# Side-chain substitutions in a minibinder against a fatty acid-binding protein

A loop proline, with its rigid ring beside a leucine, was the most distinctive residue of the binding site on this target, a fatty acid-binding protein 9-like from Amniota. The rest of the site was a helical stretch of small or nonpolar residues, followed by a loop bearing a lysine.

Target sequence: MVEPFLGTWKLVSSENFEDYMKELGVDTAARSVAGLQKPSITISADGDMVRITTESPLINTEICFKLGEEFDETTADNRKVESIVTLEGGSMIHTQKWLGKETTIKRKIVNGKMVVECTMNHIVSTRIYEKV

Starting sequence of the 88-residue minibinder: QSLAEYRKLLERALKLAEKQPQAKEFLEMMKEKASKEEEVDRDELKAAFIVQRLTLRLLKKEAKKYGGSEERIKEVEKIIREVDRALQ

This is the structural model for those sequences.
């Protein structure tokens, strides 16, 4: 069920995000800009459509999708990827594929906080959000 | 293009950012990071100046939005020009 994820969330901690972005191939300036941001994520649903909006002073993104259906996405770091978002075991799993590569963004609720695990190859970044 | 020059321009920008909360927050984070670094490679320093320029543009935008004086805006523009020269 997507309901636990609905609402607006603010970043409160971040680990290994620099290394994750390096593994994605994000250049030094872009990584530095992203590292300064403490984004808010708003997750909403309208019928079978889910929307995830990320807002910060220098970086803003939005995706809209149906669970289990592939969609085209252009990421904040300008990768053009094929994406799919699924719910598995209470986790929302966003898979991005491009140029033979793959990364996952796994969102789960732990003790009322949203824990976001970003994985590329063997690099894992953990970012924790609190509901506002 | 040097770390000392980067720090000097950052301090000048911070003095101009008292009423611009988003740009001030970023400049303070940049100052803290810079205070912990004793050496940076050439690419890292260039990236730092690029980020400084983007943050100064945000500072100028916020100053215009929240009624900053023309004198403060001109001072921010002077810093941007010095950063541009450092990047050439």
């Amino acid at each position: 069920m997507v309901e636990p994820f609905l609402g607006t969330w603010k970043l409160v901690s971040s680990e290994n995000f620099e290394d994750y972005m390096k593994e994605l191939g994000v250049d030094t300036a872009a990584r530095s800009v992203a590292g300064l941001q403490k984004p808010s994520i708003t997750i909403s649903a309208d019928g079978d459509m889910v929307r995830i909006t990320t807002e910060s002073p220098l970086i803003n993104t939005e995706i809209c999708f149906k669970l289990g259906e592939e969609f085209d996405e252009t990421t904040a770091d300008n990768r053009k990827v094929e994406s799919i978002v699924t719910l598995e075991g209470g986790s929302m799993i966003h898979t991005q594929k491009w140029l033979g590569k793959e990364t996952t963004i796994k969102r789960k609720i732990v003790n009322g906080k949203m824990v976001v695990e970003c994985t590329m190859n063997h690099i894992v970044s953990t970012r924790i959000y609190e509901k506002v | 293009q040097s770390l000392a020059e980067y720090r000097k321009l950052l301090e000048r920008a911070l003095k101009l950012a008292e009423k611009q909360p988003q740009a001030k927050e970023f400049l303070e984070m940049m100052k803290e990071k810079a205070s912990k670094e004793e050496e940076v490679d050439r690419d890292e320093l260039k990236a730092a100046f690029i980020v400084q320029r983007l943050t100064l543009r945000l500072l100028k935008k916020e100053a215009k939005k929240y009624g900053g004086s023309e004198e403060r805006i001109k001072e921010v523009e002077k810093i941007i020009r010095e950063v541009d020269r450092a990047l050439q």

All structures and binding outcomes here were computed, and none has been checked by experiment.

The starting binder met the target with two helices. On its helix 2, Gln22 lay against target Pro57, Glu25 formed a salt bridge with target Lys38, Phe26 contacted target Leu36, Pro57 and Leu58, and Met29 and Met30 rested on target Leu36. On its helix 3, Ala47 met target Thr28 and Ala29, Ile50 met target Ala29, Val51 met target Ser32, and the binder's own Leu58 met the target's Leu58. Each candidate was made from the current lead, initially this design, and compared with it.

## Phe26→Val + Met30→Tyr + Leu54→Met

The first candidate carried Phe26→Val + Met30→Tyr + Leu54→Met, and it was predicted to bind far more loosely than the current lead. Binder Phe26 had spanned target Leu36, Pro57 and Leu58, Met30 had shared target Leu36, and Leu54 had grazed target Val33. Afterward, no reliable binding arrangement emerged. Valine may have left a gap, or tyrosine may have crowded the interface, but the substitutions could not be judged separately.

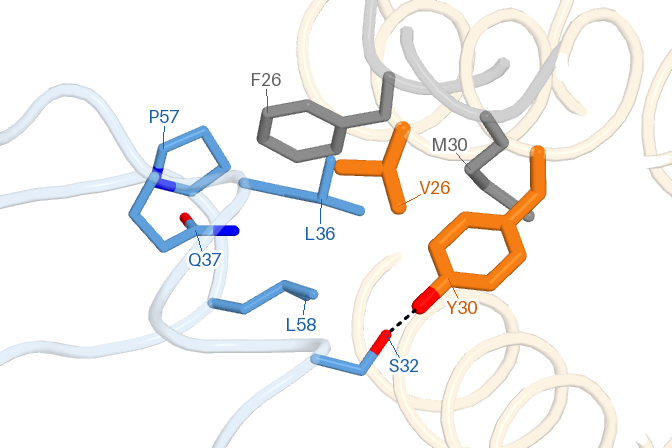
Phe26→Val + Met30→Tyr, with old side chains in gray, new ones in orange, and target Ser32, Leu36, Gln37, Pro57 and Leu58 in blue. In every panel, a dashed line is a polar contact in that particular model; some don't hold up in repeat predictions, and the text doesn't count them.

## Gln52→Phe

Introducing Gln52→Phe into the binder lowered its predicted affinity. Neither side chain at this helix 3 position kept a steady contact with the target, yet binder Met30 lost its contact with target Leu36. The bulky ring may have acted indirectly, by shifting how the binder's helices sat together.

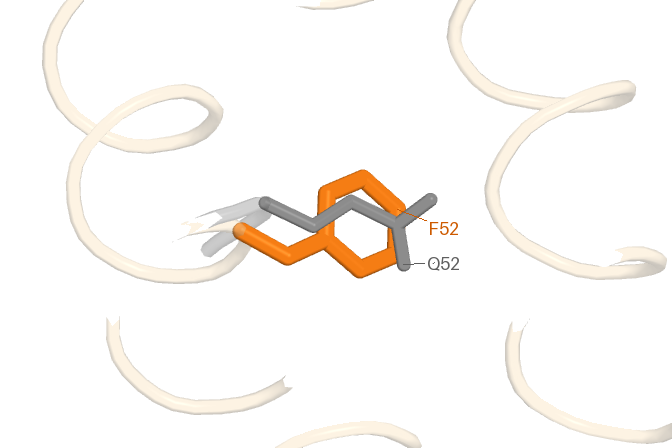
Gln52→Phe, with no target residue near enough to be drawn.

## Leu54→Gln

In the model, Leu54→Gln rendered the binder far less sticky toward the target. The helix 3 leucine had only brushed target Val33, but the glutamine variant could not be placed with confidence. So light a contact hardly explained the loss. Perhaps leucine supported the nonpolar packing behind the interface, where a polar amide would be costly to bury.

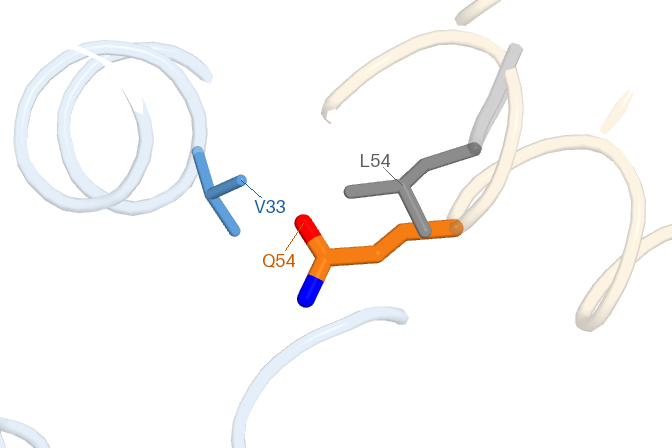
Leu54→Gln beside target Val33.

## Gln22→Leu

With Gln22→Leu under evaluation, the result was a far looser predicted binder than the current lead. Gln22, on binder helix 2, had rested against target Pro57, and with leucine there was no dependable model of the complex. Although leucine might seem a natural partner for a proline ring, its branched shape or its lack of a polar tip may have suited this spot poorly.

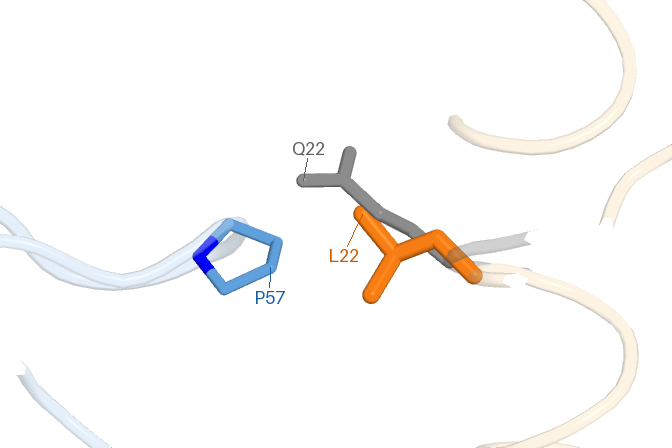
Gln22→Leu beside target Pro57.

## Leu58→Asn

Putting Leu58→Asn into the binder sharply lowered its computed affinity. This helix 3 leucine had made a nonpolar contact with the target's Leu58, and the variant found no convincing position on the target. Asparagine is shorter and polar, so it probably could not cover a partner that offered no side-chain hydrogen bond in return.

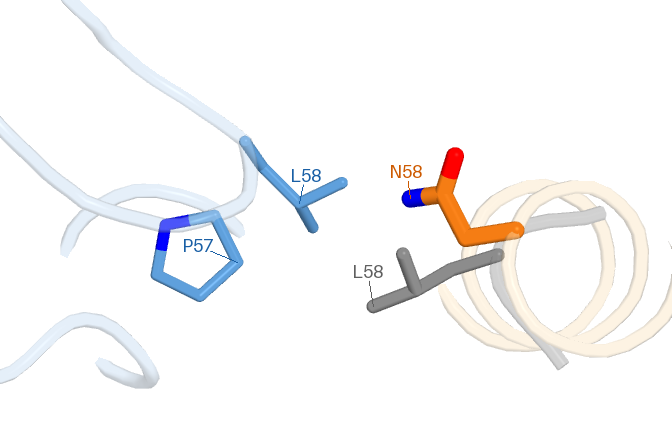
Binder Leu58→Asn, overlaid on the earlier design's pose, with target Pro57 and Leu58.

## Phe26→Met

Phe26→Met made the binder stickier toward the target in the prediction. Methionine kept the same partners as the helix 2 phenylalanine, namely target Leu36, Pro57 and Leu58, so the gain did not come from reaching a new residue. A flexible nonpolar chain plausibly fitted between the target's helix and loop better than a rigid ring. This candidate became the current lead.

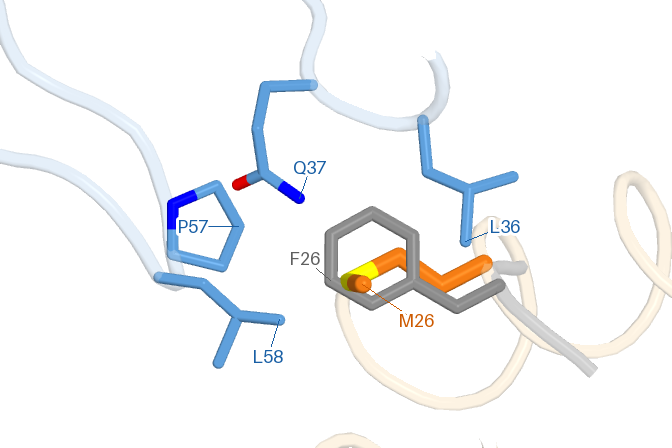
Phe26→Met among target Leu36, Gln37, Pro57 and Leu58.

## Leu54→Asn

The substitution evaluated next was Leu54→Asn, and the candidate was expected to bind far more loosely than the current lead. Binder Leu54 had lightly touched target Val33 and Leu58, whereas asparagine left the binding arrangement uncertain. As with glutamine, an amide had replaced a hydrocarbon, which strengthened the inference that leucine had a structural role here.

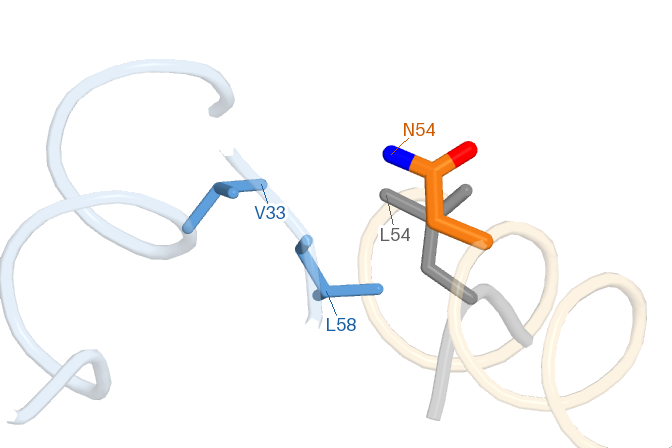
Leu54→Asn with target Val33 and Leu58.

## Met30→Tyr + Ala47→Thr + Ile50→Met

Introducing Met30→Tyr + Ala47→Thr + Ile50→Met greatly reduced the modelled affinity. Binder Met30 had lain on target Leu36, Ala47 on target Thr28 and Ala29, and Ile50 on target Ala29. No trustworthy complex remained. A branched threonine may have been too large where the helices approached closely. Tyrosine at position 30 was also a suspect for the second time, but neither was tested alone.

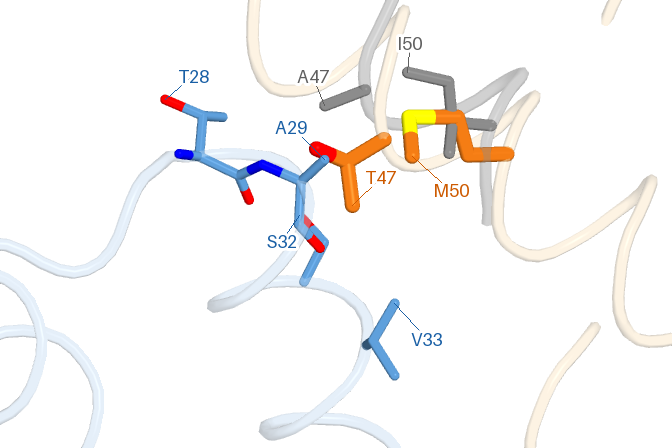
Ala47→Thr + Ile50→Met, overlaid on the earlier design's pose, with target Thr28, Ala29, Ser32 and Val33.

## Lys33→Tyr + Glu44→Lys + Val51→Ser

Together, Lys33→Tyr + Glu44→Lys + Val51→Ser left the binder far less sticky in the model. Binder Lys33 had only skimmed target Ser32, and Glu44 target Thr28, while Val51 had sat against target Ser32 and Val33. The variant had no well-defined placement. Losing valine's nonpolar surface was a plausible cause, although the new ring or the charge reversal could also have contributed.

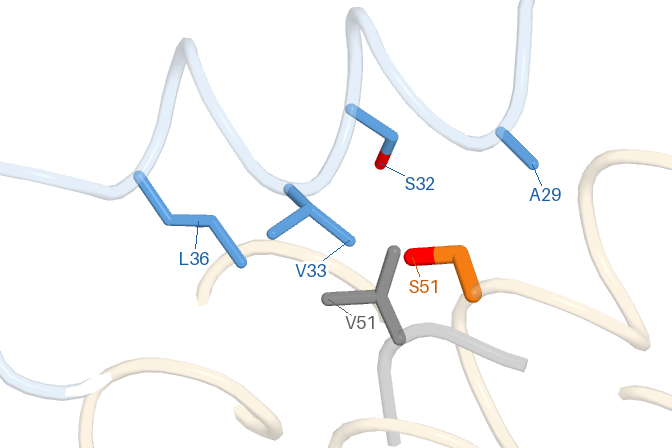
Val51→Ser with target Ala29, Ser32, Val33 and Leu36.

## Asp43→His + Val51→Tyr + Leu54→Met

This candidate combined Asp43→His + Val51→Tyr + Leu54→Met, and it was a far looser predicted binder than the current lead. On binder helix 3, Val51 had pressed against target Ser32 and Val33, while Asp43 had grazed target Thr28 and Leu54 had grazed target Val33 and Leu58. New contacts could not be reliably assigned. Tyrosine may have overfilled the space that held valine, though its effect was not isolated.

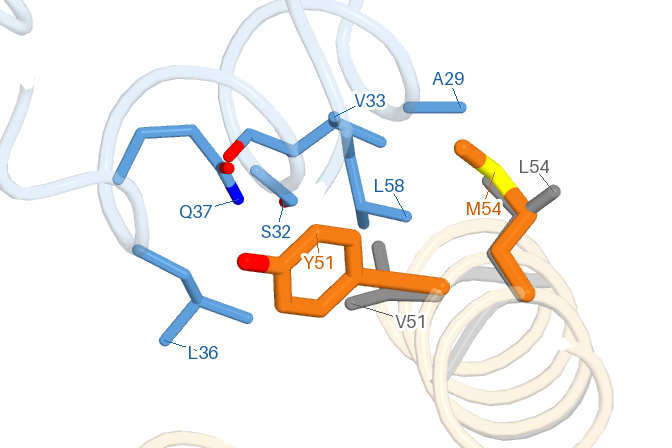
Val51→Tyr + Leu54→Met, overlaid on the earlier design's pose, with target Ala29, Ser32, Val33, Leu36, Gln37 and Leu58.

## Glu37→Ala

Bringing Glu37→Ala into the binder raised its predicted affinity. This loop position had no lasting target contact before or after. Elsewhere, binder Leu58 regained the packing against target Leu58 that had been present at the start. The altered loop may have let the helices settle differently, and the substitution was carried forward.

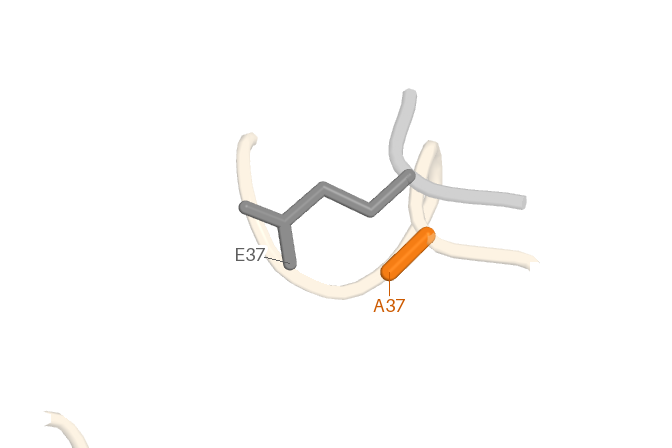
Glu37→Ala, with no target residue close enough to appear.

## Glu25→Asp

As modelled, Glu25→Asp rendered the binder about as sticky as before. Glutamate on helix 2 had both leaned on target Lys38 and formed a salt bridge with it, while the shorter aspartate kept only the bridge. The charge pairing apparently mattered more than the extra packing. The current lead retained Glu25.

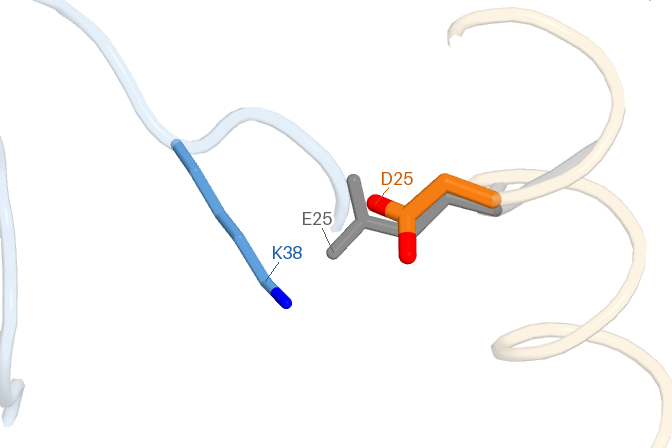
Glu25→Asp beside target Lys38.

## Leu58→Tyr

When binder Leu58→Tyr was evaluated, the candidate was predicted to bind more tightly than the current lead. Tyrosine lay against target Pro57 and Leu58, as leucine had, and binder Val51 gained a contact with target Ala29. Aromatic rings often stack well on proline, and a broad ring could supply the nonpolar surface that asparagine had lacked. This candidate became the current lead.

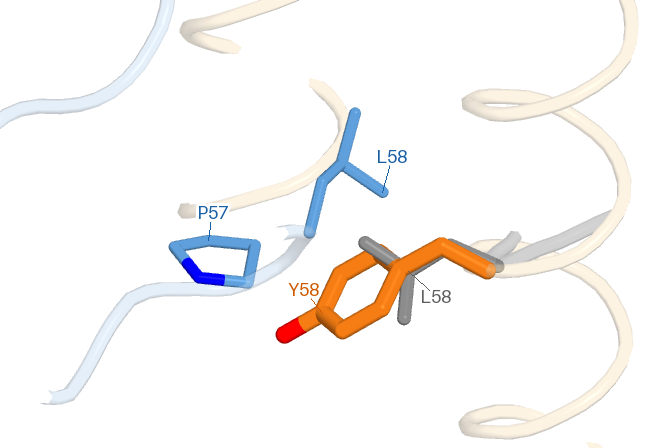
Binder Leu58→Tyr with target Pro57 and Leu58.

## Asp43→Glu

Introducing Asp43→Glu kept the computed affinity about the same. Aspartate on helix 3 had no steady target contact in the current lead, and the longer glutamate only just reached target Thr28. With the charge unchanged, that marginal touch seemed to add little, and Asp43 stayed.

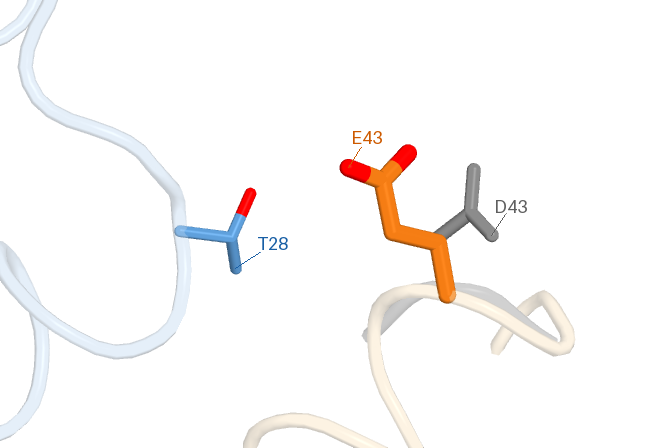
Asp43→Glu near target Thr28.

## Arg7→Lys + Met29→Glu + Thr55→Val

In the prediction, Arg7→Lys + Met29→Glu + Thr55→Val made the binder stickier toward the target. On helix 2, Glu29 preserved methionine's contact with target Leu36 and formed a salt bridge with target Lys38, while binder Glu25 lost its own bridge to that lysine. Position 7, on helix 1, still made no steady contact, and position 55, on helix 3, still brushed target Leu36 and Leu58.

Glutamate may have helped by offering a nonpolar stem to the leucine and a charged tip to the lysine. The more hydrophobic Val55 could also have contributed, so no single substitution could be credited. All three were carried forward.

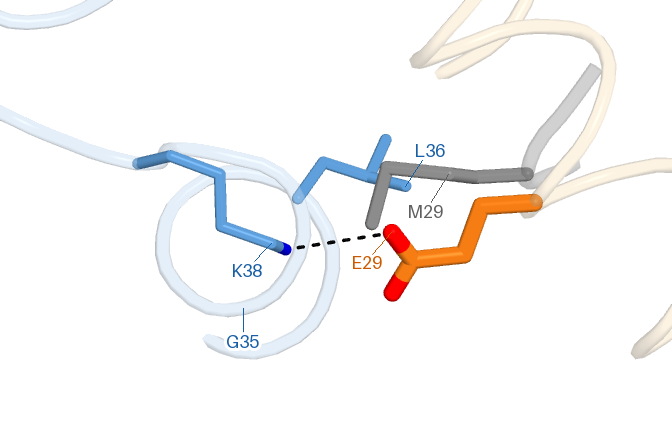
Met29→Glu with target Gly35, Leu36 and Lys38.

## Met30→Leu

The candidate bearing Met30→Leu was predicted to bind about as tightly as the current lead. Both side chains reached from helix 2 to target Leu36, which suggested that either medium-sized nonpolar residue could serve. Met30 was retained.

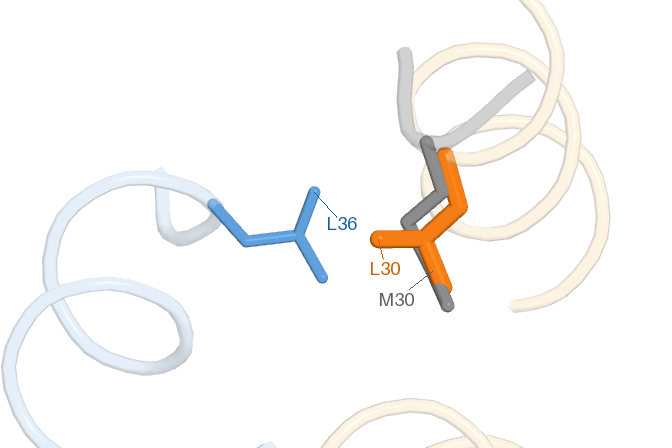
Met30→Leu beside target Leu36.

## The resulting design

The best design overall carried Arg7→Lys + Phe26→Met + Met29→Glu + Glu37→Ala + Thr55→Val + Leu58→Tyr. It was predicted to bind far better than the starting design, and its interface was modelled with confidence.

Final sequence: QSLAEYKKLLERALKLAEKQPQAKEMLEEMKEKASKAEEVDRDELKAAFIVQRLVLRYLKKEAKKYGGSEERIKEVEKIIREVDRALQ

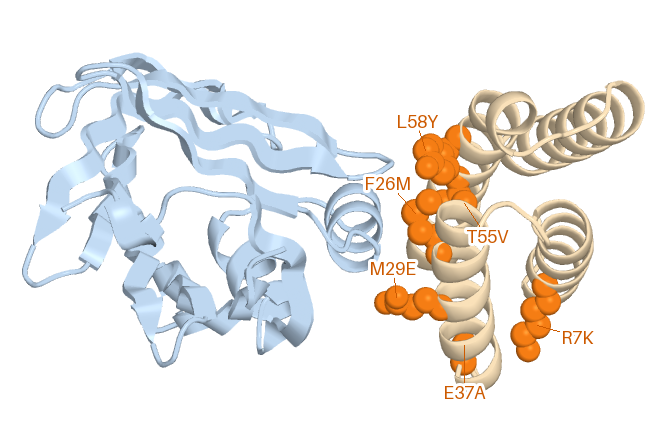
The whole final complex, with the target in pale blue, the binder in pale orange, and side chains that differ from the start as orange spheres.

## What this target wanted from a binder

The predictions favored well-fitted nonpolar cover over target Leu36, Pro57 and Leu58. On the binder, this meant flexible methionine at 26, methionine or leucine at 30, and tyrosine at 58, with glutamine kept at 22 beside the proline. Target Lys38 had an acidic partner in every lead, either at binder position 25, where aspartate also served, or at 29. Against target Thr28, Ala29 and Val33, the favored designs kept small Ala47 and branched, nonpolar Ile50 and Val51, although these were only varied in combinations. Away from the interface, alanine was preferred to glutamate at binder position 37.

The predictions argued against polar amides at binder positions 54 and 58, leucine at 22 and phenylalanine at 52. With less certainty, they also disfavored tyrosine at 30 and serine or tyrosine at 51. Added hydrophobicity was therefore not enough: the favored binder matched side-chain shape to each nonpolar patch and kept Leu54, even though that residue made little direct contact with the target.